Student: How does a nanobody grip a surface where oily phenylalanines and leucines sit among charged glutamates and lysines? That is the problem posed by this site on the lumazine-binding protein from Flavobacterium.

The target sequence is: MEQHEKIRNAVTEFIKAGDNSDTEKLSGILHPNFKNTQHGFFENKGVVIFDKQEYIALVAAKTFGGNPRTLEIVQLDHVGSIAMVKALLKSSKLSFTSFISLVMDENNEWTVIGNFPHITTVS

The starting nanobody is: QVQLQESGGGLVQAGGSLRLSCAASGSTDNIIRMGWYRQAPGKEREFVAGIISTGITSYADSVKGRFTISRDNAKNTVYLQMNSLKPEDTAVYYCAVWARSDDGEVLLEEGIPDYWGQGTQVTVSS

The predicted pose of the binder on its target:
Amino acid sequence: MEQHEKIRNAVTEFIKAGDNSDTEKLSGILHPNFKNTQHGFFENKGVVIFDKQEYIALVAAKTFGGNPRTLEIVQLDHVGSIAMVKALLKSSKLSFTSFISLVMDENNEWTVIGNFPHITTVS
Amino acid sequence: QVQLQESGGGLVQAGGSLRLSCAASGSTDNIIRMGWYRQAPGKEREFVAGIISTGITSYADSVKGRFTISRDNAKNTVYLQMNSLKPEDTAVYYCAVWARSDDGEVLLEEGIPDYWGQGTQVTVSS
């Protein structure tokens, strides 16, 4: 499926941009209304939400990203101009189960609009 | 390794202001966050404020609107402007730094600072 391949490529580019600290590429992939939603951020144990500019600033500061991760897309749901991807990622110390939402923009390009990671330590 | 030097503590009357400073030296390239904790007599050390090198800030609920954290990246120095001080703000204030390890991994959920200053006393009299 051509759209499924484009969605997989968009997710792959999103993950690689974060892993490589490539904030310029990341800015091109993220929808203007992007949100990263997670539990925990340093001393804050509750739900934290970062918008596009905050997420890019965290990647630029190397607070997020900057480490290679393996990526396995285990589920992809596509309906019209929206998609949801479940991804498994692993770095040397962390394991991620992430729901990544995508929307097609006005130029028919897939953009990442949401990231919802569940993060645990690798045993 | 990172060395931290606090300054600016002292005695102030309630309603007054103080500005704390903390300069980092040594291996500062891996610093990702600087901030402040405080410890009142008989209490556990608690988070006050933190700032990421790109300007994202966090505050404890008890200080929001009264305290402002800022950072001079060129000097590796963090500041805490403390306004509208209350007797309950009396504590030793500790500079804190979070850093990436040499292998580059950051374990954000643990949230424990990697380096601590020696502390500076703030006393707010009624």

Tutor: It has to cover the hydrophobic groups while leaving polar ones with partners or water. All structures and binding effects here are computed, not measured. Numbering is sequential along each chain, without an antibody scheme. Substitutions are always in the binder, and each trial builds on the best design so far, the incumbent.

Student: Take E105D/L108F in CDR3. E105 hydrogen-bonds to target S91 and S92; L108 lies against target F41, F42, T63 and F64. Is the prediction gain, loss or neutral?

Tutor: Loss. D105 keeps the serine bonds, but F108 touches only target F64 and I119, giving up a backbone hydrogen bond with F42. The ring may be too bulky, though neither substitution is tested alone.

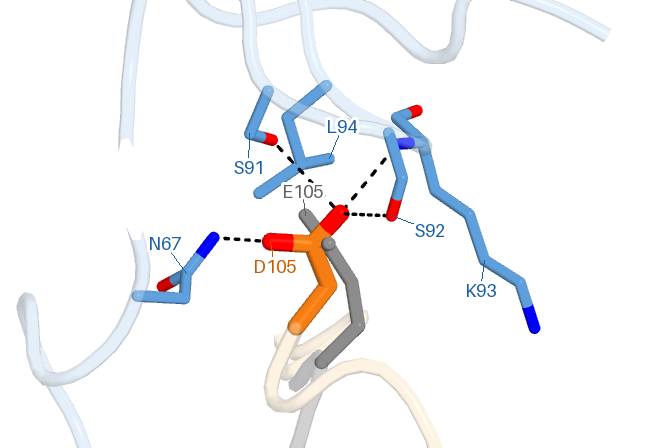
E105D beside target S91, S92 and K93, with old side chains gray, new ones orange and target residues blue. Here and below, any dashes link polar atoms that lie close in one sampled model; the discussion ignores those that don't recur across predictions.

Student: In CDR2, I52 contacts target F42 and L58, while S58 grazes target E43. Does I52L/S58K leave predicted binding unchanged?

Tutor: No, it falls sharply. The variant has no reliable placement, so contacts cannot explain why.

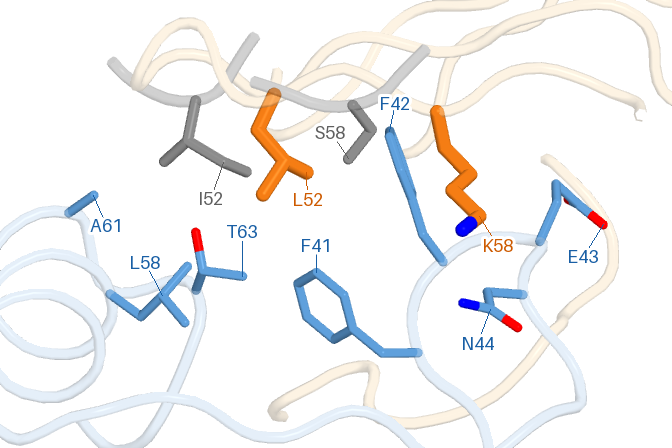
I52L/S58K near target F42, E43 and L58.

Student: Is predicted binding gained or reduced with S58N/L107N/E109Q? Besides S58's light contact, L107 rests on target K93 and L94, and E109 touches I119 and bonds through its backbone to K45.

Tutor: Greatly reduced. N107 keeps only L94, and Q109 bonds to target H39 instead of K45. Binder T54 also leaves the helix bearing target A57, A60 and A61, suggesting that the whole nanobody shifts.

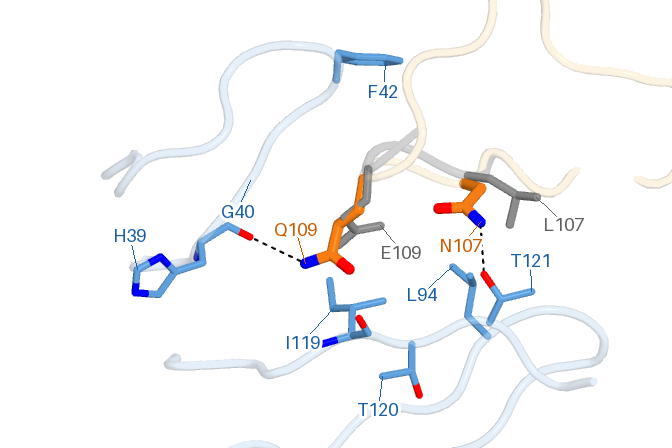
E109Q and L107N near target H39, L94 and I119.

Student: S53 skims target A61, and D103 forms a salt bridge with target K93. Is S53Y/D103Y a predicted improvement over the incumbent?

Tutor: No, a step backward. Y53 settles against A61, but Y103 only brushes G66 and N67. Losing the charge pair may outweigh the added packing.

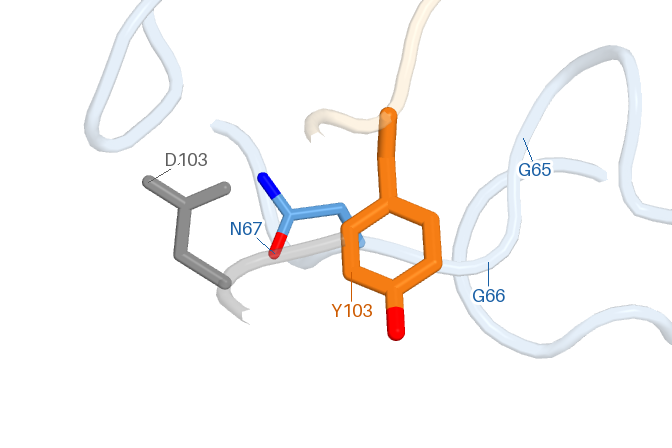
D103Y near target G65, G66 and N67, with the old binder overlaid on the new pose.

Student: W98 touches target F42, and E105 bonds to the target serines. How would you label the prediction for W98H/E105N?

Tutor: A large loss. H98 still meets F42, but N105 abandons the serines, and binder T54 leaves the helix. The smaller ring, the missing charge or both could be responsible.

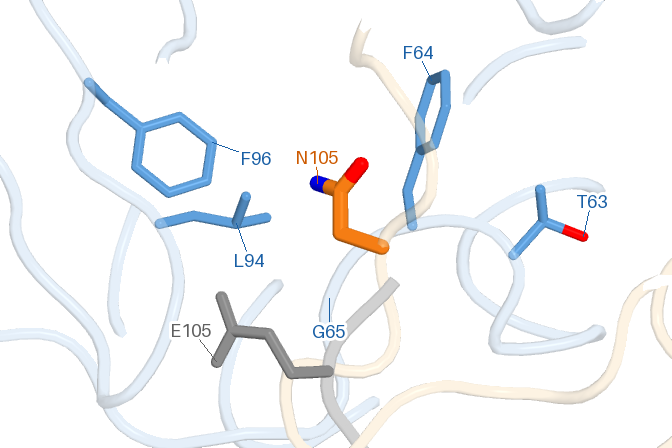
E105N near target T63, F64 and F96, with the old binder overlaid on the new pose.

Student: S58N/L107N/L108V alters the residues facing target E43, L94 and the phenylalanines, respectively. Does predicted binding stay the same?

Tutor: No, it goes down. V108 holds the phenylalanines and N107 bonds to target T121. However, binder I52 loses F42 and T54 loses its hydrogen bond to the helix, which may cost more.

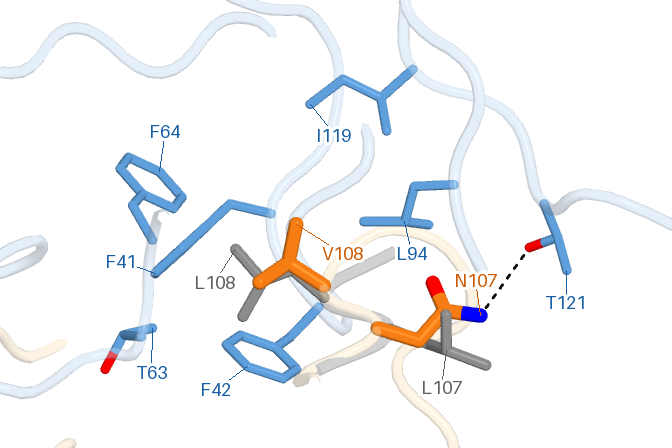
L108V and L107N among target F41, F42, L94 and T121.

Student: R33 in CDR1 lies against target F42 and pairs with E43. Binder T54 hydrogen-bonds to the backbone of target A57. Is R33G/T54I expected to gain or lose binding?

Tutor: Lose, by a wide margin. G33 has no lasting contact, and I54 touches A57 and L58 but lacks a hydroxyl for that bond. Two polar anchors probably fail together.

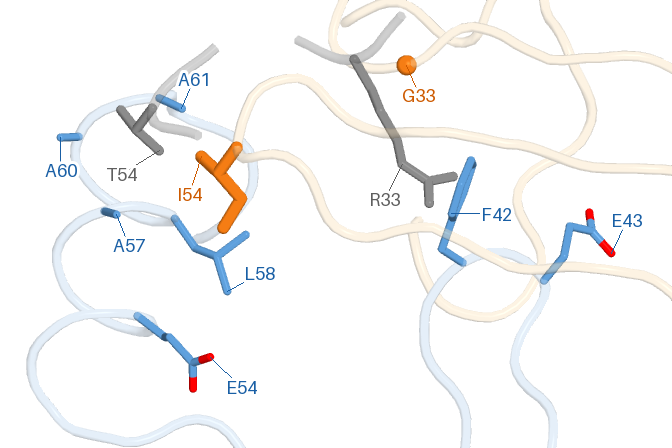
T54I and R33G near target F42, E43 and A57.

Student: Does R33Y/S58N/L108V beat the incumbent in the predictions? The original residues meet the target around F42 and E43.

Tutor: No, it falls behind. Y33 keeps F42, V108 keeps F41 and F42, and N58 bonds to E43's backbone. These apparently cannot make up for the lost salt bridge and binder T54's departure from the helix.

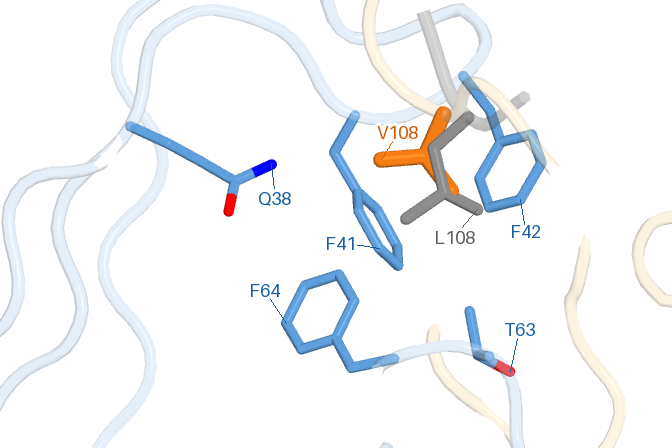
L108V beside target F41, F42, T63 and F64.

Student: R33K/R100N/L107G replaces the partners of target E43, K62 and L94, respectively. Predicted gain, loss or neutral?

Tutor: A heavy loss. No dependable pose emerges, so the cause stays open.

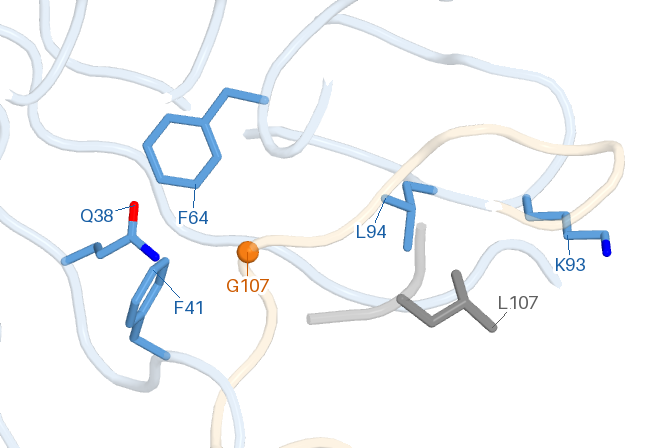
L107G near target K93 and L94, with the variant overlaid on the earlier design's pose.

Student: V106 grazes target K62, T63 and L94, L108 sits among the phenylalanines, and E109 contacts K45 and I119. Does V106Y/L108V/E109Q leave predicted binding unchanged?

Tutor: No, it rises, and this becomes the incumbent. Y106 reaches target F42, V108 preserves leucine's contacts, and Q109 lies against G40 and I119. Extra aromatic packing may help, but no variant isolates it. V108 and Q109 also appeared in losing trials, so context seems to matter.

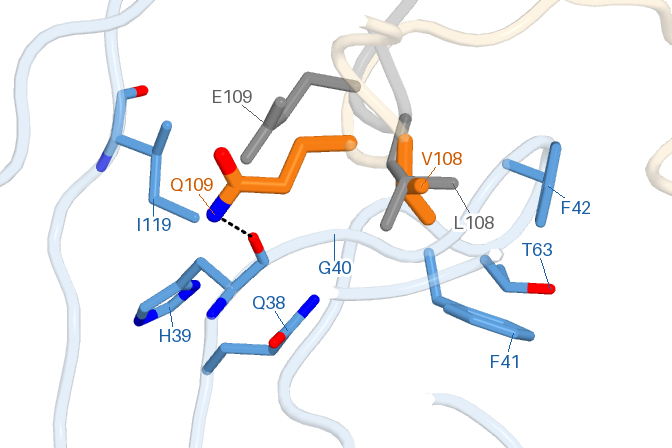
L108V and E109Q near target G40, F41, F42 and I119.

Student: G104's backbone bonds to target N67, and L107 now touches L94 and I119. Is predicted binding gained or reduced with G104A/L107G?

Tutor: Much reduced, with no trustworthy pose to inspect. Both variants carrying L107G end this way, hinting that the side chain matters, though both had other substitutions.

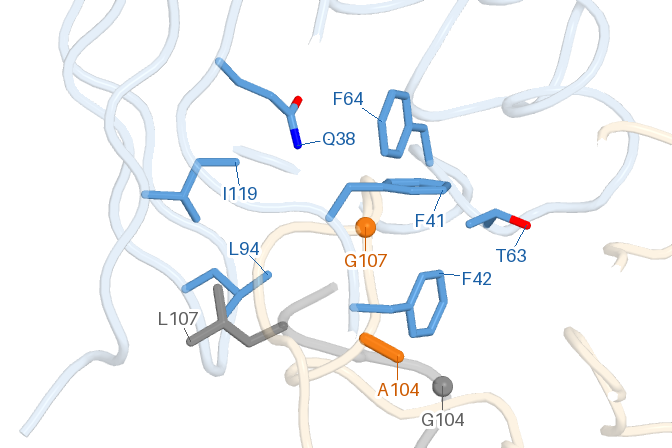
L107G and G104A near target L94 and I119, with the variant overlaid on the earlier design's pose.

Student: R33 still pairs with target E43, and T54 still bonds to A57. Is R33W/T54V a predicted improvement?

Tutor: No, a long step backward. W33 covers F42 and E43 without a charge, and V54 touches only A57. Valine is about threonine's size, so the missing hydroxyl and salt bridge are the likely suspects.

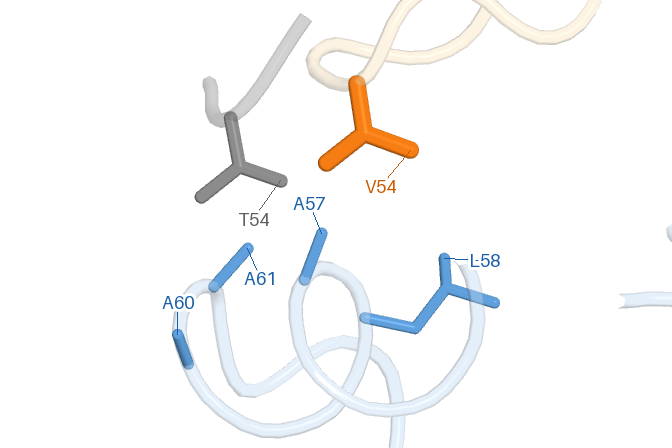
T54V beside target A57, L58, A60 and A61.

Student: S58 brushes target F41 and E43, W98 contacts F42, and S101 skims K93. What label do the predictions give S58N/W98V/S101D?

Tutor: A large loss. D101 gains a salt bridge with K93 and V98 still touches F42, but binder T54 comes off the helix. That happens with both smaller residues at 98 and, at least partly, in every S58N variant, so either substitution might shift the pose.

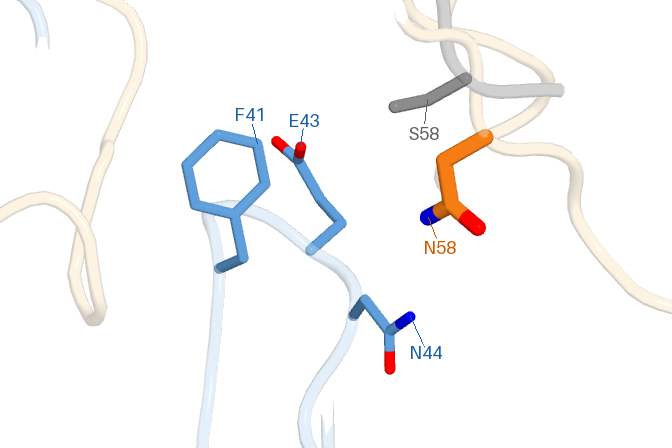
S58N near target F41, E43 and N44.

Student: I56 rests on target E54, A57 and L58, and E105 bonds to S91, S92 and K93. Is predicted binding unchanged by I56E/E105D?

Tutor: No, it drops. D105 keeps those bonds, but E56 loses steady contact. A carboxylate probably suits neither the hydrophobic patch nor target E54, although E105D could contribute.

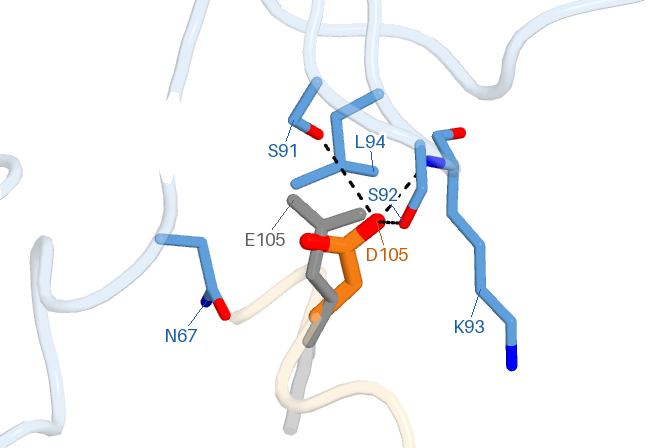
E105D beside target S91, S92 and K93.

Student: S101 only skims target K93, and E110 has no lasting contact. Is predicted binding gained or reduced with S101D/E110R?

Tutor: Gained, so both substitutions are kept. D101 makes no stable contact, and R110 merely grazes target K45. Binder D102 takes over the K93 salt bridge from D103, and I52 regains F42. The benefit may come from CDR3 rearranging, but the contacts do not settle it.

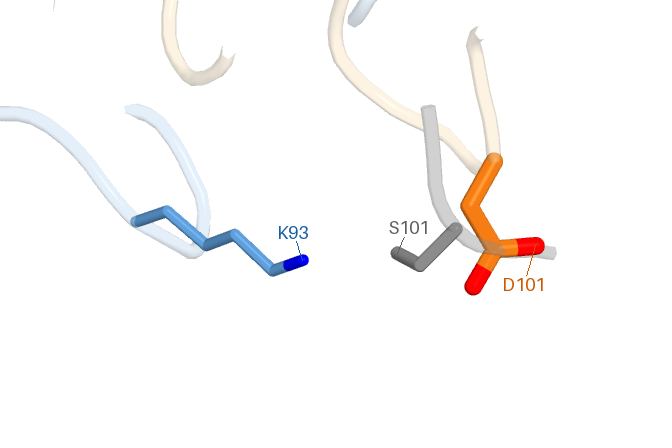
S101D near target K93.

Student: Which design is best overall?

Tutor: That one, carrying S101D/V106Y/L108V/E109Q/E110R. Its modelled interface is confident, and it is predicted to bind far better than the start.

Its sequence is: QVQLQESGGGLVQAGGSLRLSCAASGSTDNIIRMGWYRQAPGKEREFVAGIISTGITSYADSVKGRFTISRDNAKNTVYLQMNSLKPEDTAVYYCAVWARDDDGEYLVQRGIPDYWGQGTQVTVSS

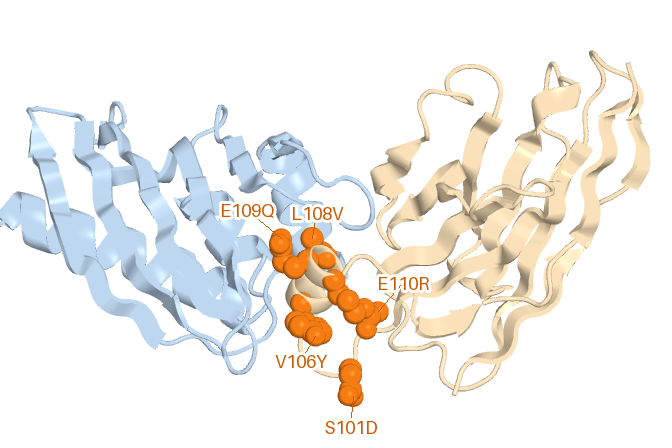
The final complex, with the target pale blue, the binder pale orange and side chains that differ from the start as orange spheres.

Student: What does this target want from a binder?

Tutor: The predictions favor hydrophobic cover for target F42 from binder I52, W98 and a compact aliphatic residue at 108, whose backbone also bonds to F42. They favor R33's positive charge opposite target E43 and an acidic CDR3 residue opposite K93. On the target helix, they favor the hydroxyl of binder T54 and the hydrophobic I56. Tyrosine at 106 belongs to the best design, where it now rests against target K93 and T121.

Since substitutions came in groups, the warnings are inferences. The predictions argue against removing the charge at 33 or the hydroxyl at 54, shrinking W98, replacing S58, or placing an acid at 56, glycine at 107 or a large ring at 108.